User: Which surface of the sulfur carrier protein ThiS from Aliivibrio does this 85-residue minibinder cover?

Target: MSDLMSIELNGVSYRVEVTHTLSSFLEYHGIDTQGCAVAISNQIIPRSEWQKRGLSQGESISLFQAIAGG

Starting binder: MSMYNFARFTDGKGNIHVLIFDGDKVALVMRDRKKKTYSVQFARKISYEDLKPISPVVTLKTREELLERLRSVGLDVPYEELGLN

Computed backbone of the complex, before any changes:
């Protein structure tokens, strides 16, 4: 495959293909996003934009489990 | 009991991020430990998993500026409850 990049998700580093979007990255790694919100570089990414949001080297993804309760 | 719901995350650089929920009103706050600043973005909650930004990210220099900015949208959160330190 072509080039890889390093992406952080909640402080854990992944090496991934540079062609990934936010949605494809999460799906490829089997990340359960139910009840979760996402921010990248301190910006909230609406769920409708996940499929279109490309990733870049060194970006830090924050996945928040924002389910109310306890 | 807090009047607000919170979700927190510490990133790989050690910066703390907090989402503050008050009904459909949302704020994402981050403490930049290196720059000693805060960033804030406001959003509207469509659901807990679907937040729609309604402001750009704003960088603020002090905790007082942060609290004033939150208060301007009706979020009267004591600094200690943010968990940024």
């Amino acid at each position: 495959m072509s080039d890889l990049m390093s992406i952080e998700l909640n402080g854990v580093s992944y090496r991934v293909e540079v062609t990934h979007t936010l949605s494809s990255f999460l799906e490829y790694h089997g990340i359960d996003t139910q009840g979760c919100a996402v921010a990248i570089s301190n910006q909230i990414i609406p769920r409708s934009e996940w499929q279109k949001r490309g990733l870049s080297q060194g970006e830090s993804i924050s996945l928040f489990q924002a389910i109310a309760g306890g | 009991m807090s009047m607000y719901n919170f979700a927190r995350f510490t990133d790989g650089k050690g910066n703390i991020h907090v989402l503050i929920f008050d009904g459909d009103k949302v704020a994402l706050v981050m403490r930049d430990r290196k720059k000693k600043t805060y960033s804030v973005q406001f959003a509207r909650k469509i659901s807990y998993e679907d937040l729609k930004p309604i402001s750009p990210v704003v960088t603020l220099k002090t905790r007082e500026e942060l609290l004033e900015r939150l208060r301007s949208v009706g979020l009267d959160v004591p600094y200690e409850e943010l968990g940024l330190n």

Expert: It covers a hydrophobic patch around target F64, A37 and I44, bordered by polar N10, S62 and N42 and by R47 on a helix. The binder lays its strands across the patch, and a loop reaches toward the target's tail. All structures and binding outcomes here come from computational prediction, not measurement.

User: Taking the start as the working design, what does D50K do?

Expert: Binder D50 rests against target R47 and hydrogen-bonds to its backbone. The edit is a large predicted loss. No reliable pose emerges, but placing a positive lysine beside arginine plausibly causes repulsion.

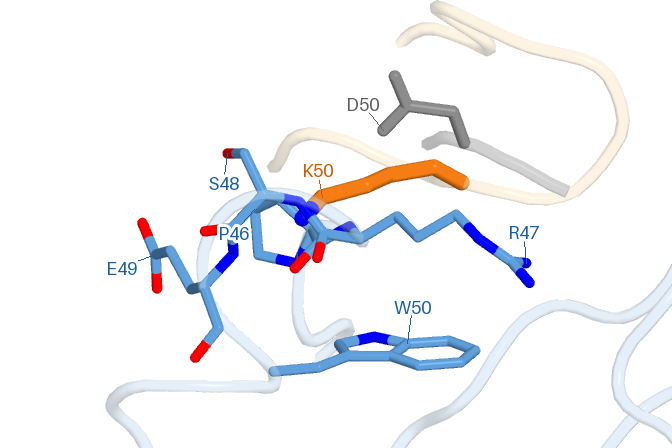
D50K is overlaid on the earlier pose near target R47, with the old side chain gray, the new one orange and target residues blue. These views use one predicted model apiece and draw its polar contacts as dashes; only those that persist from model to model count as bonds in the text.

User: What about Y48F?

Expert: Binder Y48, in a loop, touches target A66, I67 and A68. This candidate scores about level with the working design and is not kept. Phenylalanine retains only the A68 contact, so the hydroxyl seems dispensable here.

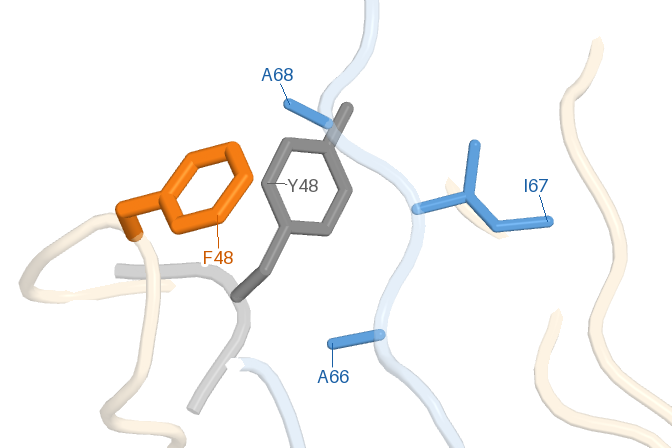
Y48F is shown beside target A66, I67 and A68.

User: And G12N+E49Q?

Expert: Both sit in binder loops. G12 grazes target E8 and G11, while E49 hydrogen-bonds to target G35's backbone and forms a salt bridge with R47. The prediction is essentially unchanged. N12 grazes E8, and Q49 keeps the G35 bond and makes a backbone hydrogen bond to R47, suggesting the salt bridge is optional.

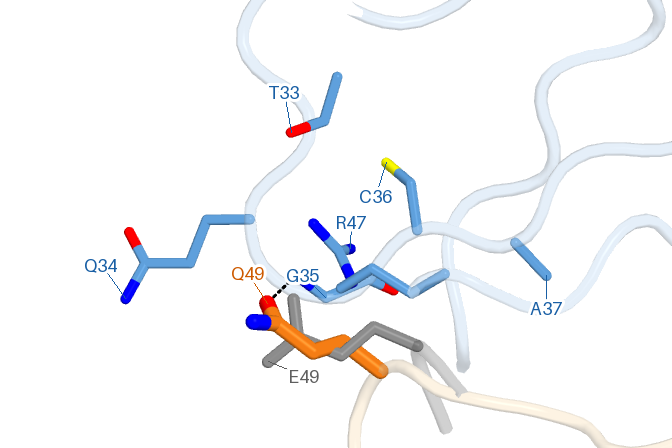
E49Q appears with target G35 and R47.

User: How does E49R+V57L fare?

Expert: It replaces that same glutamate and binder V57, a loop residue against target Q43. It scores below the working design. The pose is uncertain; repulsion from R47 is plausible, though the edits are not separated.

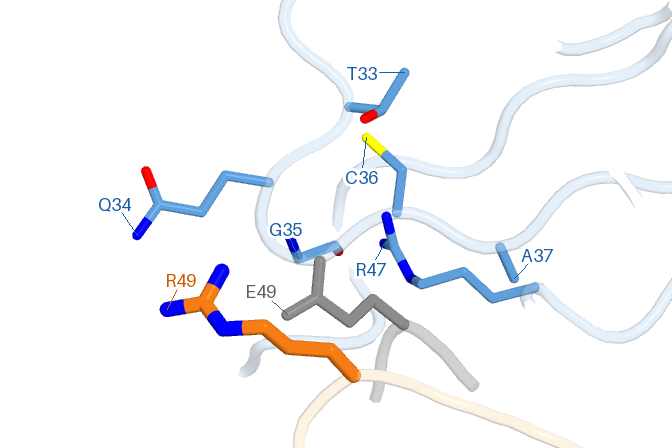
E49R is drawn near target G35 and R47.

User: What happens with G12H+Q41F?

Expert: Binder G12 only brushes the target, whereas Q41, on the fourth strand, hydrogen-bonds to target I44's backbone. The result is a predicted loss, without a dependable pose. Phenylalanine cannot make that bond, but histidine may also contribute.

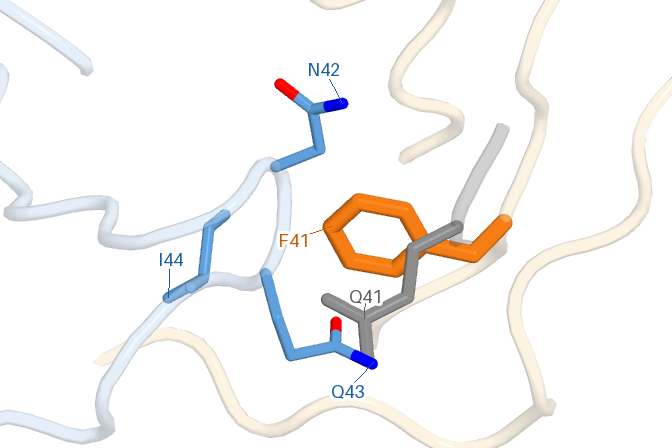
Q41F is shown with target N42, Q43 and I44.

User: And P53G?

Expert: Binder P53, on the fifth strand, nestles against target I44 and P46. Glycine scores below it. The new contacts cannot be trusted, but removing the ring probably costs both packing and backbone rigidity.

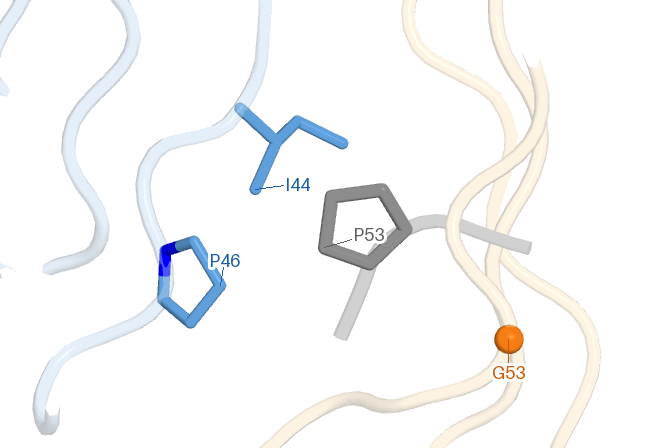
P53G is overlaid on the earlier pose beside target I44 and P46.

User: What about Y48F+P53N?

Expert: This changes the tyrosine by the target's tail and the proline against I44 and P46. A predicted loss follows, with the binder's placement unresolved. Since Y48F alone is neutral, losing proline is the likelier cause.

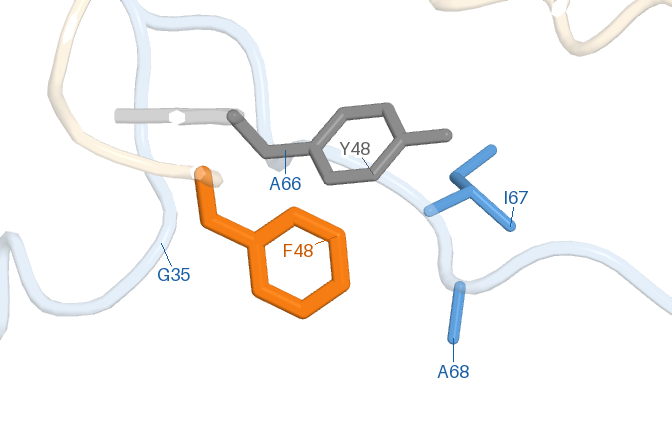
Y48F appears near target G35, A66, I67 and A68.

User: Does V57S change anything?

Expert: Binder V57 leans on target Q43. Serine scores about the same, so valine stays. S57 only skims target N42 and Q43, while binder Q41 picks up Q43 and D50 loses its bond to R47. Valine's packing appears to matter little.

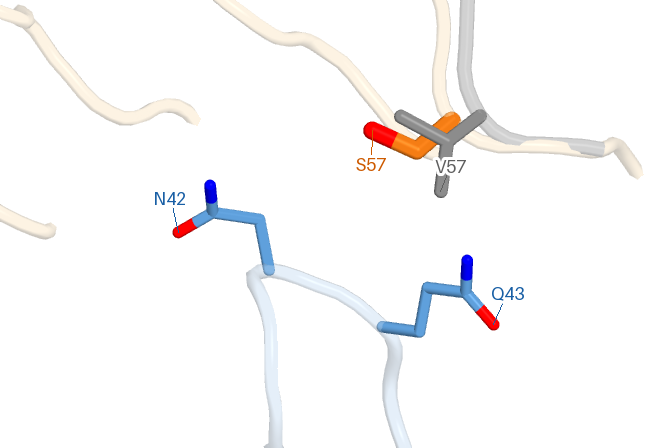
V57S is drawn beside target N42 and Q43.

User: How about M30V?

Expert: Binder M30, on the third strand, contacts target N42. This is a predicted gain, and the candidate becomes the working design. Valine still touches N42, binder H17 and S39 gain hydrogen bonds to target S62 and N42 respectively, and Y48 leaves target A68. A compact, strand-favoring side chain may let the sheet settle better.

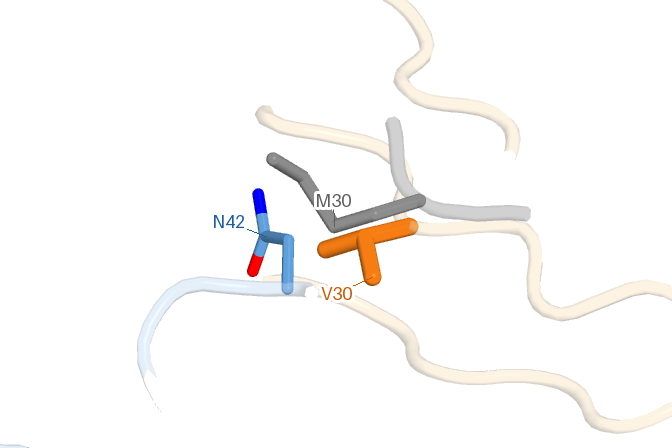
M30V is shown against target N42.

User: What does Y48F+V57I do on that background?

Expert: Binder Y48 now hydrogen-bonds to target Q34 and touches G35, while V57 meets N42 and Q43. The pair scores below the working design. I57 keeps those contacts, but F48 only grazes the target, and binder E49 loses its backbone bond to R47. The hydroxyl may matter in this setting, though isoleucine could share responsibility.

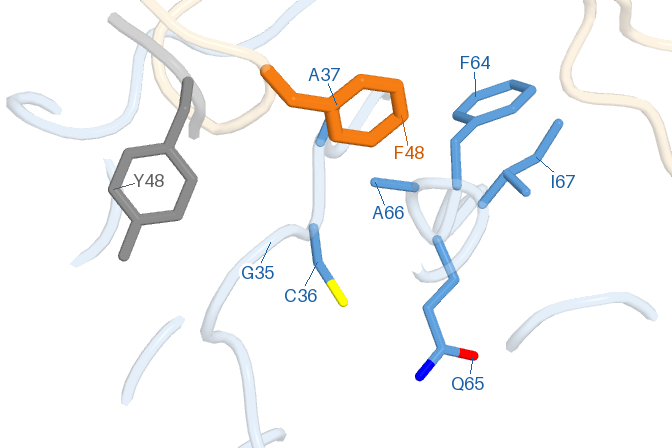
Y48F appears with target G35, C36 and A66.

User: And D11L+Y48H?

Expert: Binder D11, on the first strand, lies just within reach of target G11, and Y48 engages Q34 and G35. There is no clear predicted gain or loss, and neither edit is kept. L11 settles against target N10, while H48 merely brushes I67. New packing might offset the lost tyrosine contacts.

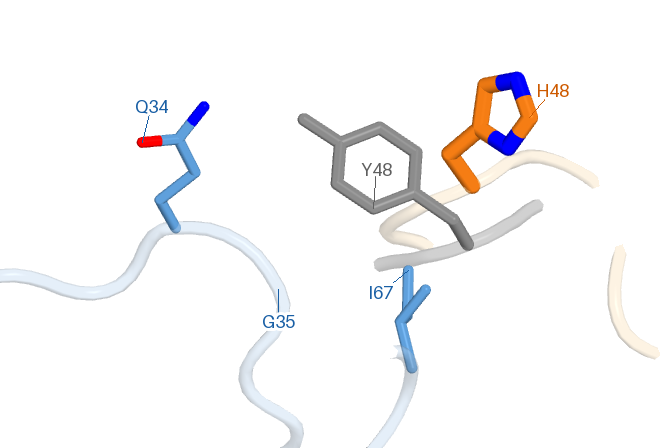
Y48H is drawn near target Q34, G35 and I67.

User: What about L19I?

Expert: Binder L19, on the second strand, presses against target F64. Isoleucine brings a predicted loss. It still touches F64, as L51 now does, but binder A7, F9 and H17 all lose that ring. Branching nearer the backbone probably disturbs the surrounding fit.

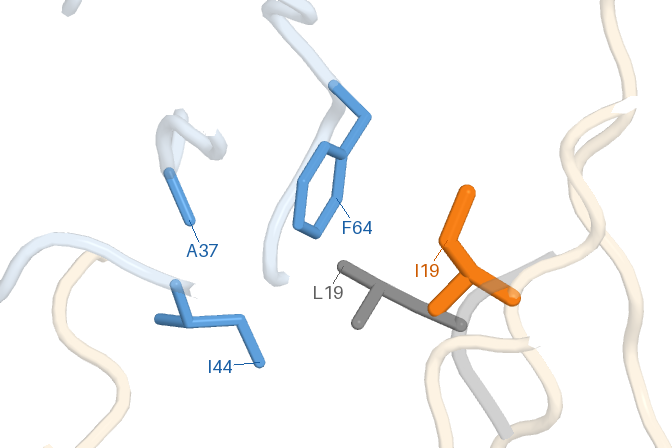
L19I is shown with target A37, I44 and F64.

User: How does F9N+S39T do?

Expert: Binder F9, on the first strand, lies against target N10, S62 and F64; S39, on the fourth, hydrogen-bonds to N42. This candidate scores far above the working design and replaces it. N9 still touches N10 and F64 and adds hydrogen bonds to N10, S62 and the L63 backbone, while T39 keeps the N42 bond. Binder G12 and K45 also gain bonds to target E8 and the I67 backbone, respectively. Asparagine seems to suit this polar rim, although neither edit is tested alone.

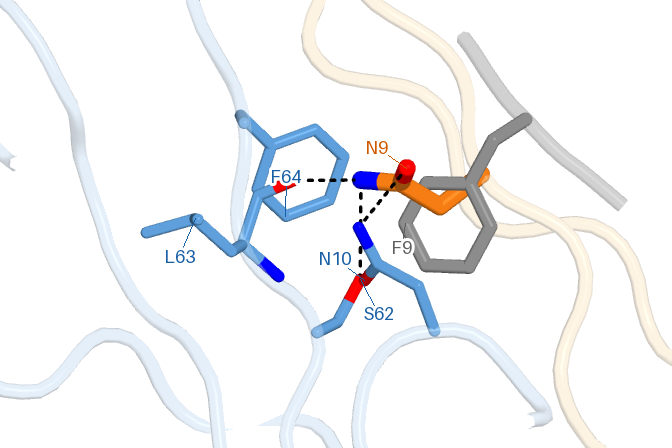
F9N appears among target N10, S62, L63 and F64.

User: What does E49R do by itself?

Expert: Binder E49 bonds to target G35's backbone and pairs with R47's charge. Arginine scores below it. R49 touches Q34, G35 and R47, but loses the G35 bond and puts positive charge near R47. Given the earlier tolerance of glutamine, these changes are likelier causes than the missing salt bridge.

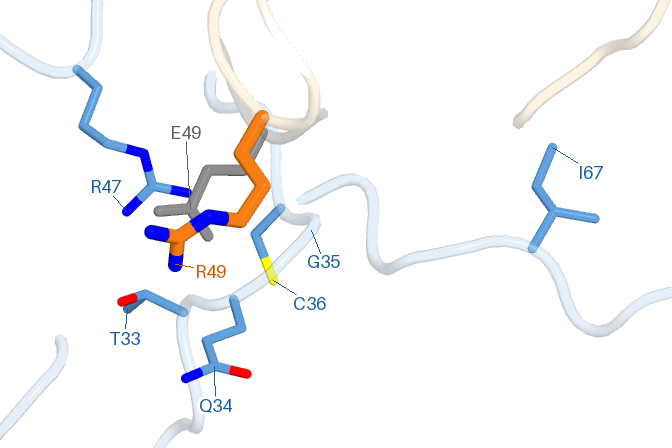
E49R is drawn with target Q34, G35 and R47.

User: And L19V?

Expert: Binder L19 still sits against target F64. The predicted loss is large. Valine reaches F64, but binder N9 and H17 lose it, and F21 shifts from target I67 to A66. As with isoleucine, the altered shape seems to unsettle neighboring contacts.

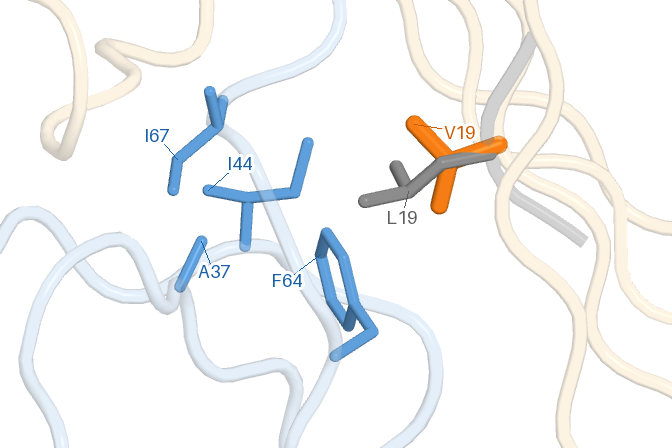
L19V is shown near target I44, F64 and I67.

User: What about L19I+Y48N?

Expert: Binder L19 meets target F64, while Y48 now touches Q34, G35 and A68, sharing a backbone hydrogen bond with A68. The candidate scores below the working design. I19 retains F64, but binder L28 loses it, and N48 only skims G35 and A68. Either edit could contribute, and L19I has already brought a predicted loss alone.

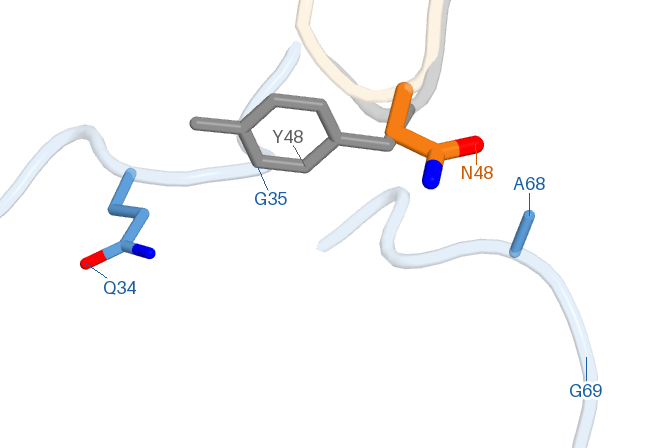
Y48N appears beside target Q34, G35 and A68.

User: Which design ranks highest overall?

Expert: The one carrying F9N+M30V+S39T, which scores far above the start and has a confidently predicted interface.

Its sequence: MSMYNFARNTDGKGNIHVLIFDGDKVALVVRDRKKKTYTVQFARKISYEDLKPISPVVTLKTREELLERLRSVGLDVPYEELGLN

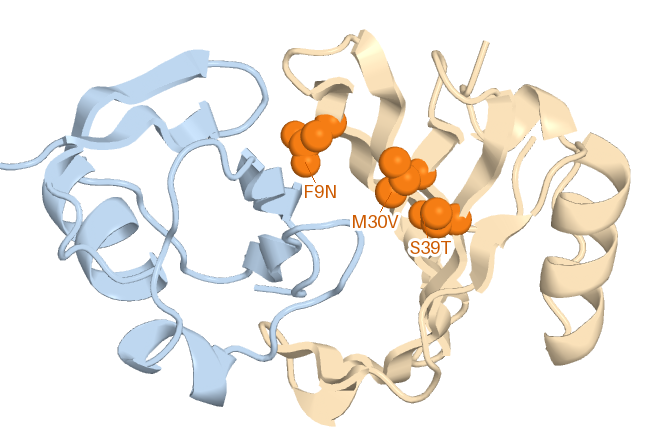
The whole complex shows the target in pale blue and the binder in pale orange, with the side chains changed by F9N+M30V+S39T as orange spheres.

User: So what does this target want from a binder?

Expert: The predictions favor a closely fitted hydrophobic center ringed by hydrogen bonds. Binder A7, H17, L19 and L28 surround target F64, while L28, L51 and P53 cover I44. Leucine is preferred at binder position 19 and proline at 53, and valine does better than methionine at 30.

At the rim, they favor binder N9 together with T39, bonding to target N10, S62, L63 and N42, and keeping Q41 for the I44 backbone. Near target R47, they favor aspartate at binder position 50 and glutamate or glutamine at 49. Positions 12, 48 and 57 accept some changes, though tolerance at 48 varies with context.

The edits to avoid, by these predictions, are positive charges at binder positions 49 and 50, isoleucine or valine at 19, and replacing the proline at 53.